Designing a nanobody against a DUF192 domain protein

The target, a DUF192 domain-containing protein from unclassified Candidatus Micrarchaeota: MVQVRKKANKRVLWPYCATASTHFRKMKGIMFKKAFEPLLFDFDEEGTRRNAIHSFFCPQFDAVFLDSSKKIVDVIPQIKPWNPFIVPAKPARYLIETPAGDAKRVRVKIGMQLEWK

The starting nanobody: QVQLVESGGGSVQAGGSLRLSCAASGSISTEAIFGWFRQAPGKEREGVAALVSDDGETYYANSVKGRFTVSLDNAKNTVYLQMNSLKPEDTALYYCAAIVELKLGGGDRELYAYWGQGTQVTVSA

Backbone model:
């Protein structure tokens, strides 16, 4: 569990964000769940298509993609289940998956710098 | 490039069993998620079971836990769904799905999902 904050002013976006210990493209953390805590993934290498995700067996969710400097580069809200190929618009190293609507609730924006510990 | 062919569907009385098979053909990486989903008339698709091929971890919908078992035969590239203690509520069109990684030139990789045309399971009271 890590706390995710806006770097500039330390505003807490997610006080409890689970971390994935396995390769993210599998998306095992939210498969078959109705409700889940926000989940932080590290892709190991920055990229676009190499870091594509799917929503098979998943509830509806928001995807927040960040580059290697932990800056938000793409926000895809309200991802429906059964989507085979979801690609970040810019190269991303990290992904935060949240329950649908949560990215808007915490007011993430492209270009926002995050931190977590 | 990957084709999935389901088989083993049919009609059975409540309390009965069926075993579904999903044979995969074509090029599949060793890192894949195989699974089953179903859709009854007038209802949304429902995930049933999944198996992650690299570590063998399995997942089940709460409605089927303890009754259904998903398994993988790596040598045959075939995923099975053993369905026991079937209920009329299990009546649906069952689809096998595979989420696989395809490596492209230049270090790029893509993630693809495939599924077949489905096999009907009908459980009568």
């Amino acid at each position: 569990m890590v706390q995710v904050r806006k770097k500039a002013n330390k505003r807490v976006l997610w006080p409890y964000c689970a971390t994935a210990s396995t390769h993210f493209r599998k998306m095992k953390g939210i498969m078959f769940k109705k409700a889940f805590e926000p989940l932080l993934f590290d892709f190991d290498e920055e990229g676009t298509r190499r870091n594509a995700i799917h929503s098979f067996f998943c509830p509806q969710f928001d995807a927040v993609f960040l580059d290697s400097s932990k800056k938000i580069v793409d926000v895809i809200p309200q991802i429906k289940p059964w989507n085979p190929f979801i690609v970040p618009a810019k190269p991303a190293r990290y992904l935060i998956e949240t329950p649908a609507g949560d990215a808007k609730r915490v007011r993430v924006k492209i270009g926002m710098q995050l931190e977590w510990k | 490039q990957v084709q999935l062919v389901e088989s083993g569907g049919g009609s059975v009385q409540a309390g009965g069993s069926l075993r579904l098979s999903c044979a995969a053909s074509g090029s599949i990486s060793t890192e894949a998620i195989f699974g089953w989903f179903r859709q009854a008339p007038g209802k949304e698709r429902e995930g049933v079971a999944a198996l992650v091929s690299d570590d063998g971890e399995t997942y089940y919908a709460n409605s089927v836990k303890g009754r259904f078992t998903v398994s993988l035969d790596n040598a045959k590239n075939t995923v099975y769904l053993q369905m026991n203690s079937l209920k009329p509520e299990d009546t649906a069109l069952y689809y096998c799905a595979a989420i696989v990684e395809l490596k492209l030139g230049g270090g790029d990789r893509e993630l693809y999902a495939y599924w077949g045309q489905g096999t009907q399971v009908t459980v009568s009271a």

The site lies mostly in loops, where the target's M31, F32, I53, H54, F56, F57, W82, P84 and F85 offer packing surface and its K28, R49 and R50 add positive charge. The nanobody meets it with all three CDRs and framework residues F37, R45 and W115.

All structures and outcomes here are predicted by a model, and none is measured. Numbering runs sequentially along each chain, without an antibody scheme. Mutations are always in the binder, and each variant is made from and compared with the template, the best design so far.

1. What does V52->I/D54->N/D108->N/L111->F do? In CDR2, V52 packs on target K28 and D54 has no steady partner. In CDR3, D108 grazes target R49 and L111 packs on target I53 and H54. Result: computed binding goes down. I52 and N54 reach target F24, while F111 trades the leucine's partners for target M27, A52 and F85. Removing two acids near a basic surface may hurt, as may the rigid ring at 111.

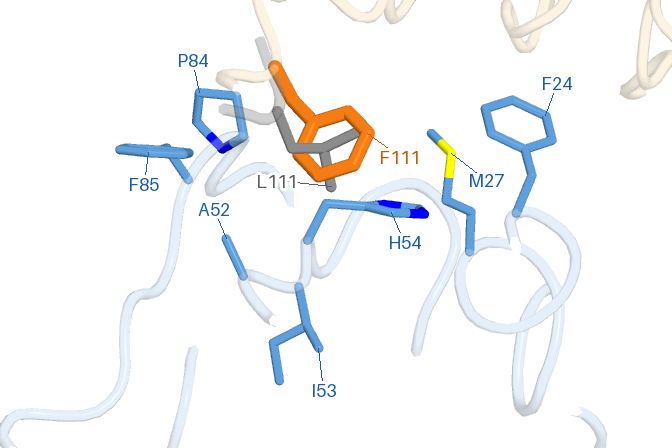
L111->F near target M27, A52, I53, H54 and F85, with the old side chain gray, the new one orange and target residues blue. Each close-up shows one of several predicted models, with close polar atoms joined by dashes; the discussion ignores those that don't recur across predictions.

2. How does I99->L/R109->I/L111->M/Y112->K fare, all in CDR3? I99 packs on target H54, F56 and F57, R109 against target R50, and L111 on target I53 and H54; Y112 has no steady contact. Result: computed binding goes up, and this becomes the template. L99 covers target H54, F56 and P84, I109 target R50 and A52, and M111 target F24, H54 and F85, while K112 only brushes target P84. Relieving repulsion between the arginines plausibly helps, though the mutations share the credit.

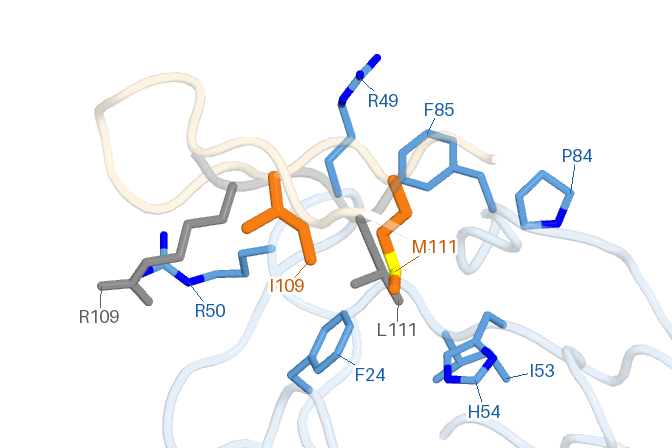
L111->M and R109->I near target F24, R50, H54 and F85.

3. What about D55->E, which lengthens a CDR2 acid paired with target K28? Result: computed binding is about level, and the template stays. E55 loses the salt bridge and just reaches target R25, so that pairing seems dispensable.

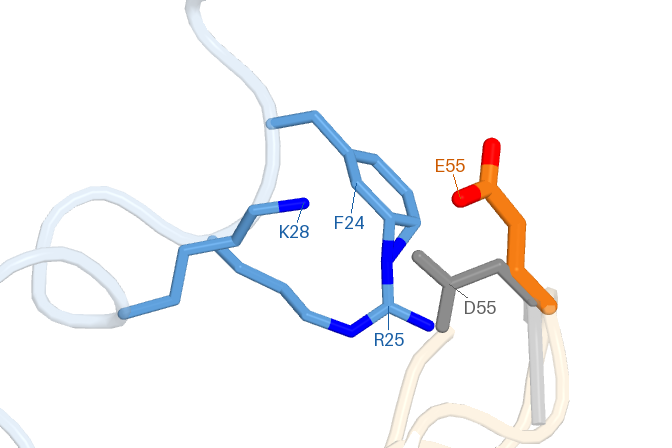
D55->E beside target R25 and K28.

4. What follows from G35->S/A50->S/D54->Y/L99->D? G35 in CDR1 grazes target F57, A50 in CDR2 packs on target F32 and F57, D54 now pairs with target R25, and L99 lies on target H54, F56 and P84. Result: computed binding goes down sharply, and the model cannot place the binder reliably. With no contacts to read, one can only suspect the cost of burying polar groups, especially D99, against aromatic rings.

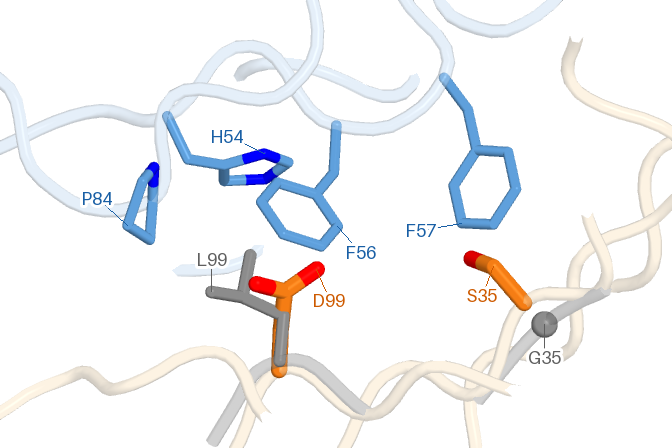
L99->D and G35->S, laid onto the template's pose, near target H54, F56, F57 and P84.

5. And I33->V/Y59->M/L99->F? I33 in CDR1 touches target M31 and F57, Y59 in CDR2 target K28 and F32, and L99 target H54, F56 and P84. Result: again computed binding goes far down, with no trustworthy pose. All the new side chains are nonpolar, so shape may be the trouble, but the culprit is unknown.

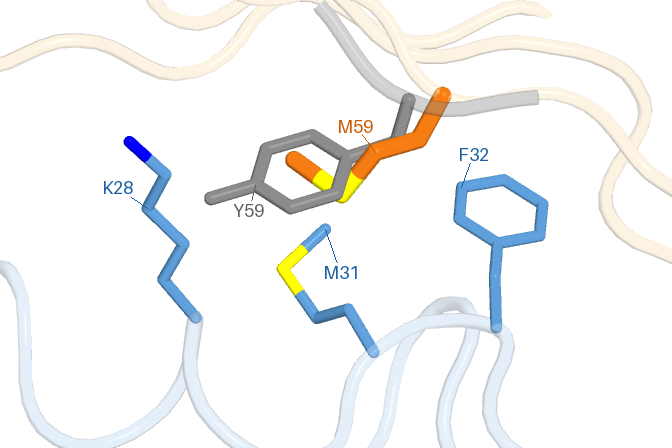
Y59->M near target K28, M31 and F32.

6. What comes of V52->F/Y59->E/L102->N? V52 packs on target R25 and K28, Y59 on target K28 and F32, and L102 in CDR3 has no steady partner. Result: up goes computed binding, giving a new template. F52 extends its reach to target F24 and M31. E59 keeps the tyrosine's packing and adds a salt bridge to target K28, while N102 stays free. Broader packing and complementary charge probably both contribute.

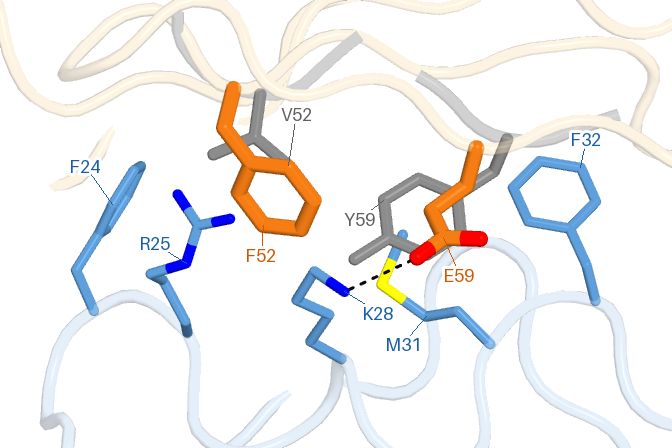
V52->F and Y59->E among target F24, R25, K28, M31 and F32.

7. How does A50->F/L104->Y/I109->K compare? A50 sits against target F32 and F57, L104 in CDR3 skims target R49, and I109 packs on target R50 and A52. Result: computed binding goes down a long way. F50 adds target M31 as F52 loses it, Y104 has no steady contact, and K109 hydrogen-bonds to the backbone of target A52. The ring at 50 may crowd the interface, and the lysine restores positive charge beside target R50.

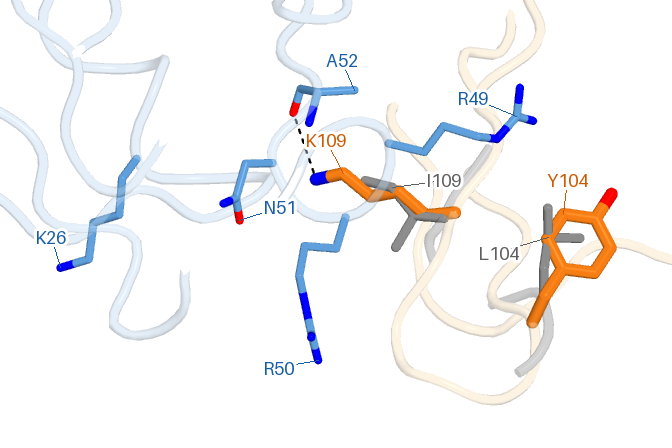
I109->K and L104->Y near target R49, R50 and A52.

8. What happens with D54->G? The aspartate packs on target F24 and forms a salt bridge with target R25. Result: computed binding hardly moves, so the template is kept. G54 loses both contacts, suggesting that this salt bridge is worth little, perhaps because water competes for the charges.

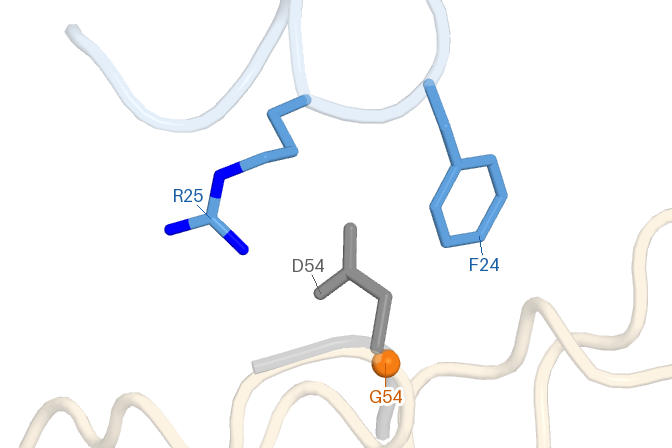
D54->G beside target F24 and R25.

9. What does E101->I do, at a CDR3 residue resting on target F24? Result: computed binding goes up, and the variant takes over as template. I101 itself merely grazes target R25, but its surroundings rearrange: I33 gains target H54, F52 leaves target F24 and R25 for K26, and D54 pairs with that lysine. The benefit may be indirect, since the isoleucine's own contact does not explain it.

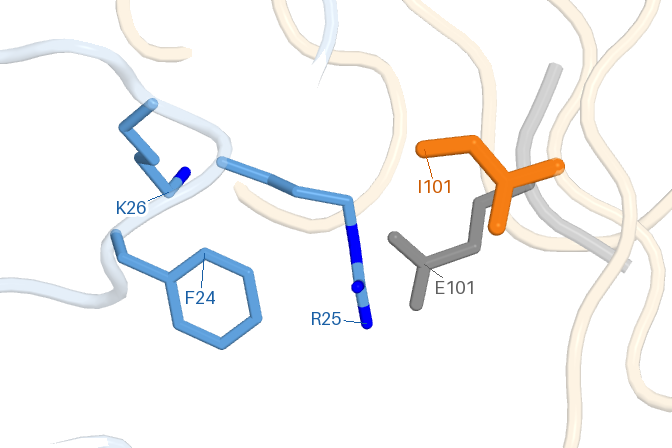
E101->I near target F24, R25 and K26.

10. What of I33->F/E57->Y/L99->I/D108->E? I33 touches target H54, and L99 target H54, F56 and P84. E57 in CDR2 pairs with target K26, and D108 with target R49. Result: computed binding goes steeply down. F33 spreads across target M27, M31, H54, F56 and F57, and E108 keeps its salt bridge, but I99 retains only target F56 and the CDR2 salt bridges to target K26 vanish. The larger ring may displace its neighbours.

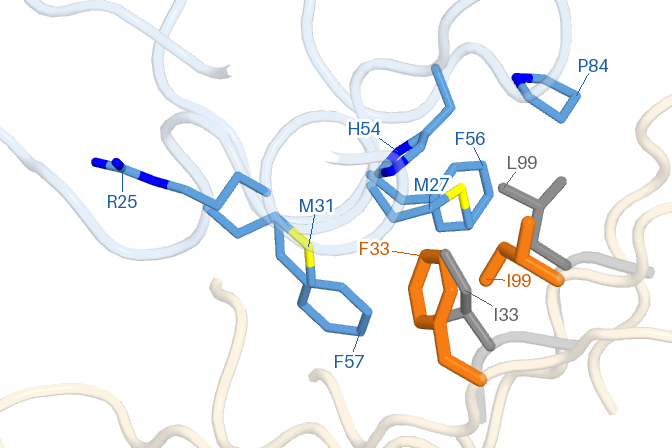
I33->F and L99->I among target M27, M31, H54, F56, F57 and P84.

11. Where does I33->Y/F52->I/L104->I lead? I33 packs on target H54, F52 on target K26 and M31, and L104 skims target R49. Result: down goes computed binding, by a wide margin. Y33 scarcely meets target F24, I52 lies on target K28 and M31, and I104 behaves like the leucine. D54, D55 and E59 lose their salt bridges, suggesting that the reshaped side chains unseat CDR2.

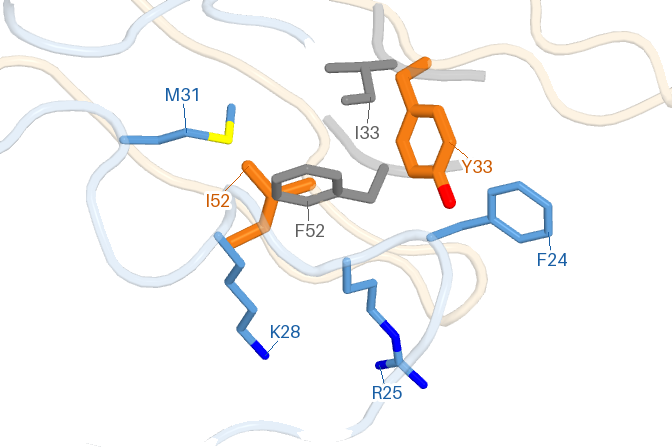
F52->I and I33->Y near target F24, K28 and M31, with the old binder laid onto the new pose.

12. How does F52->Q/D54->Q/D55->W/M111->W fare? F52 packs on target K26 and M31, both aspartates pair with that lysine, and M111 nestles among target R25, A52, I53, P84 and F85. Result: computed binding goes down. Q52 touches target K26 and M27, Q54 has no steady partner, and W55 lies on target K26. W111 keeps most of the methionine's contacts and hydrogen-bonds to the backbone of target A52. The loss may therefore lie in CDR2, where E59 also parts from target K28.

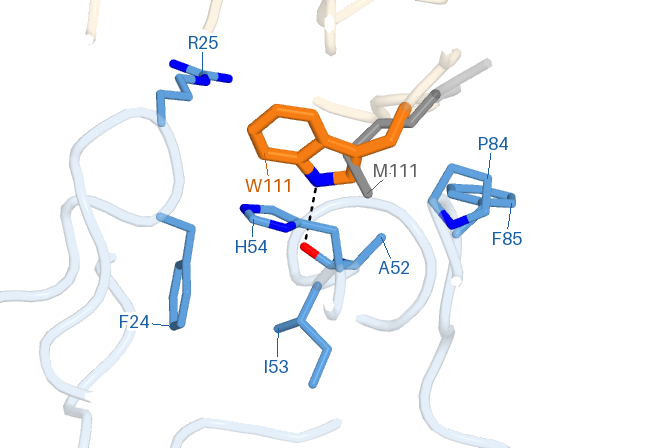
M111->W among target R25, A52, I53, H54 and F85.

13. What about G35->E/F52->Y/D54->A/A113->L? G35 grazes target F57, F52 packs on target K26 and M31, D54 pairs with target K26, and A113 in CDR3 lies against target F56 and P84. Result: computed binding goes far down, and the pose is too uncertain to interpret. Position 54 tolerates glycine in an earlier template, so added bulk at 35 or 113, or the buried charge, seems a likelier cause.

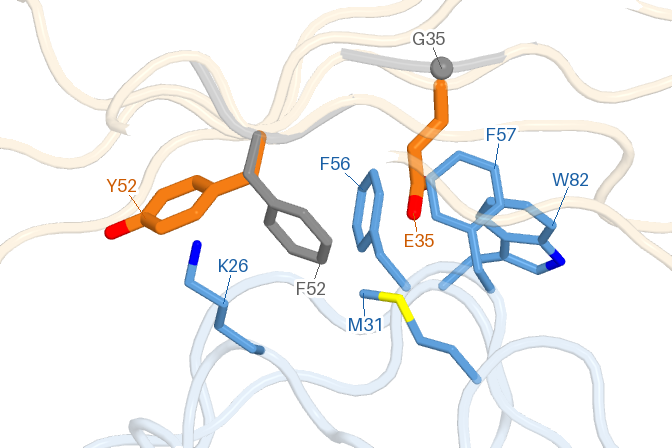
F52->Y and G35->E, laid onto the template's pose, near target K26, M31, F56 and F57.

14. What follows from D55->Y/E110->I/M111->L? D55 pairs with target K26, E110 in CDR3 brushes target F85, and M111 packs on target R25, A52, I53, P84 and F85. Result: a large step down in computed binding. The binder shifts, placing Y55 on target H23, F24 and M27 and I110 on target H54, F56 and P84, while L111 loses steady contact. The new nonpolar side chains may pull it into a poorer arrangement.

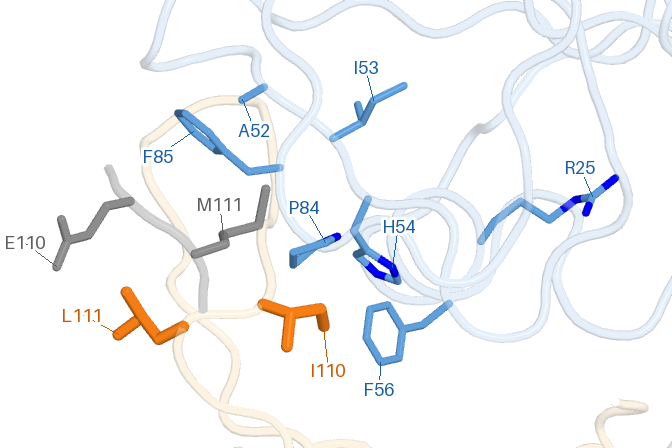
M111->L and E110->I near target A52, I53, H54, F56, P84 and F85.

15. What does I109->E do? The isoleucine lightly touches target R25, R49, R50, A52 and F85. Result: computed binding goes down sharply. E109 gains a salt bridge to target K26 and a backbone hydrogen bond to target R49, but F52 and D54 lose that lysine and I33 leaves target H54. The acid may compete with CDR2, or be costly to strip of water.

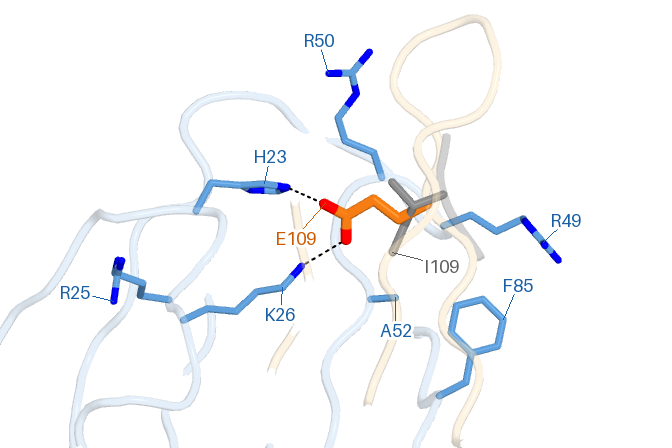
I109->E near target R25, K26, R49, R50 and A52.

16. And E59->I, where the glutamate pairs with target K28 and packs on target F32? Result: computed binding goes down. I59 packs on target M31 and F32 but cannot form the salt bridge, and neighbouring contacts shift. This single mutation suggests that the charge at 59 matters.

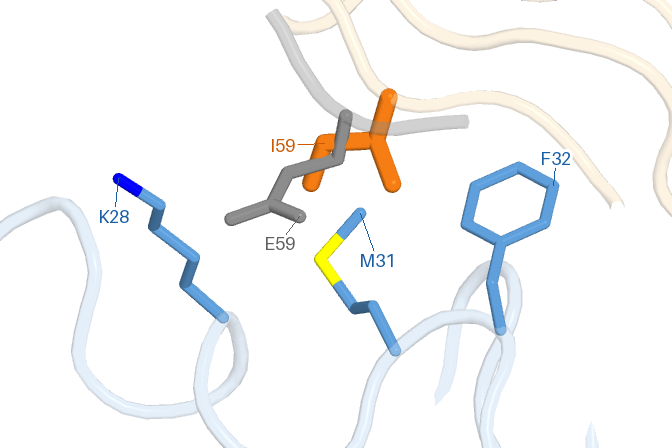
E59->I beside target K28, M31 and F32.

17. What comes of G35->Y/F52->Y/D108->N? G35 grazes target F57, F52 packs on target K26 and M31, and D108 pairs with target R49. Result: computed binding goes down heavily. Y35 packs on target M31, F56 and F57, but L99 loses target F56, Y52 only skims target K28 and M31, and N108 forfeits the salt bridge. The tyrosine at 35 may wedge the surfaces apart.

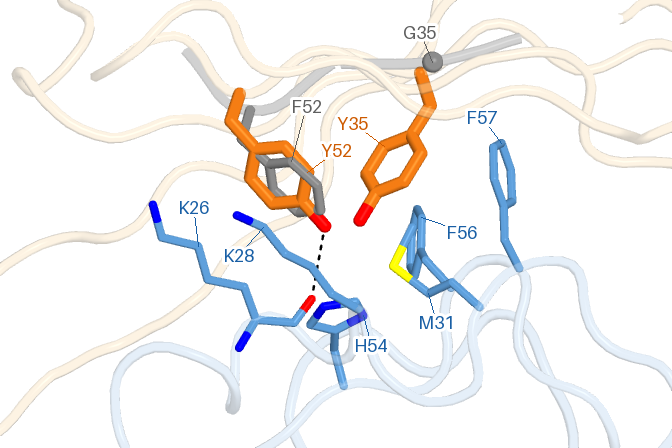
F52->Y and G35->Y near target K26, K28, M31, F56 and F57.

The best design is variant 9, carrying I99->L/R109->I/L111->M/Y112->K, V52->F/Y59->E/L102->N and E101->I. Its computed binding is far above the starting nanobody's, and its interface is predicted with confidence.

Its sequence: QVQLVESGGGSVQAGGSLRLSCAASGSISTEAIFGWFRQAPGKEREGVAALFSDDGETEYANSVKGRFTVSLDNAKNTVYLQMNSLKPEDTALYYCAALVINKLGGGDIEMKAYWGQGTQVTVSA

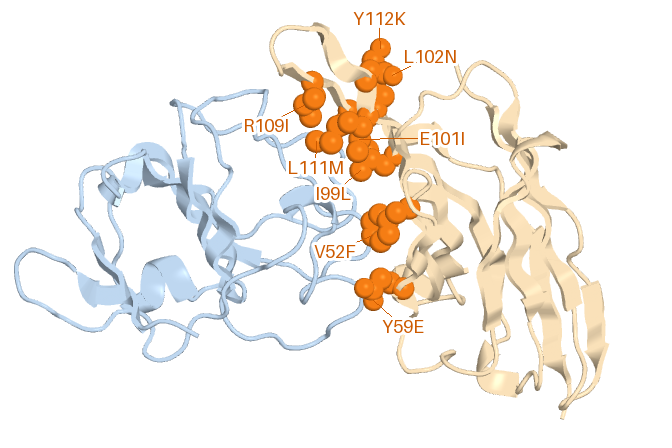
The whole final complex, with the target pale blue, the binder pale orange and side chains that differ from the start as orange spheres.

The predictions favor a closely fitted nonpolar centre: binder L99, A113 and W115 on target F56, F37 and R45 on target W82, I33 on target H54, and a small A50 against target F32 and F57. Beside it, they favor an aromatic F52 over target K26 and M31 and a flexible M111 by target I53, P84 and F85. Isoleucine outperforms glutamate at both 101 and 109.

Acids suit the basic rim, with the best evidence for binder E59 on target K28. D108 meets target R49, and D54, D55 and E57 surround target K26, although 54 and 55 each tolerate a single mutation in earlier templates.

The predictions disfavor charge at 109, any side chain tried at 35, aromatic bulk at 33 or 50, and replacing L99, though most of this evidence comes from combined mutations. A new contact is of little use if making it disturbs the others.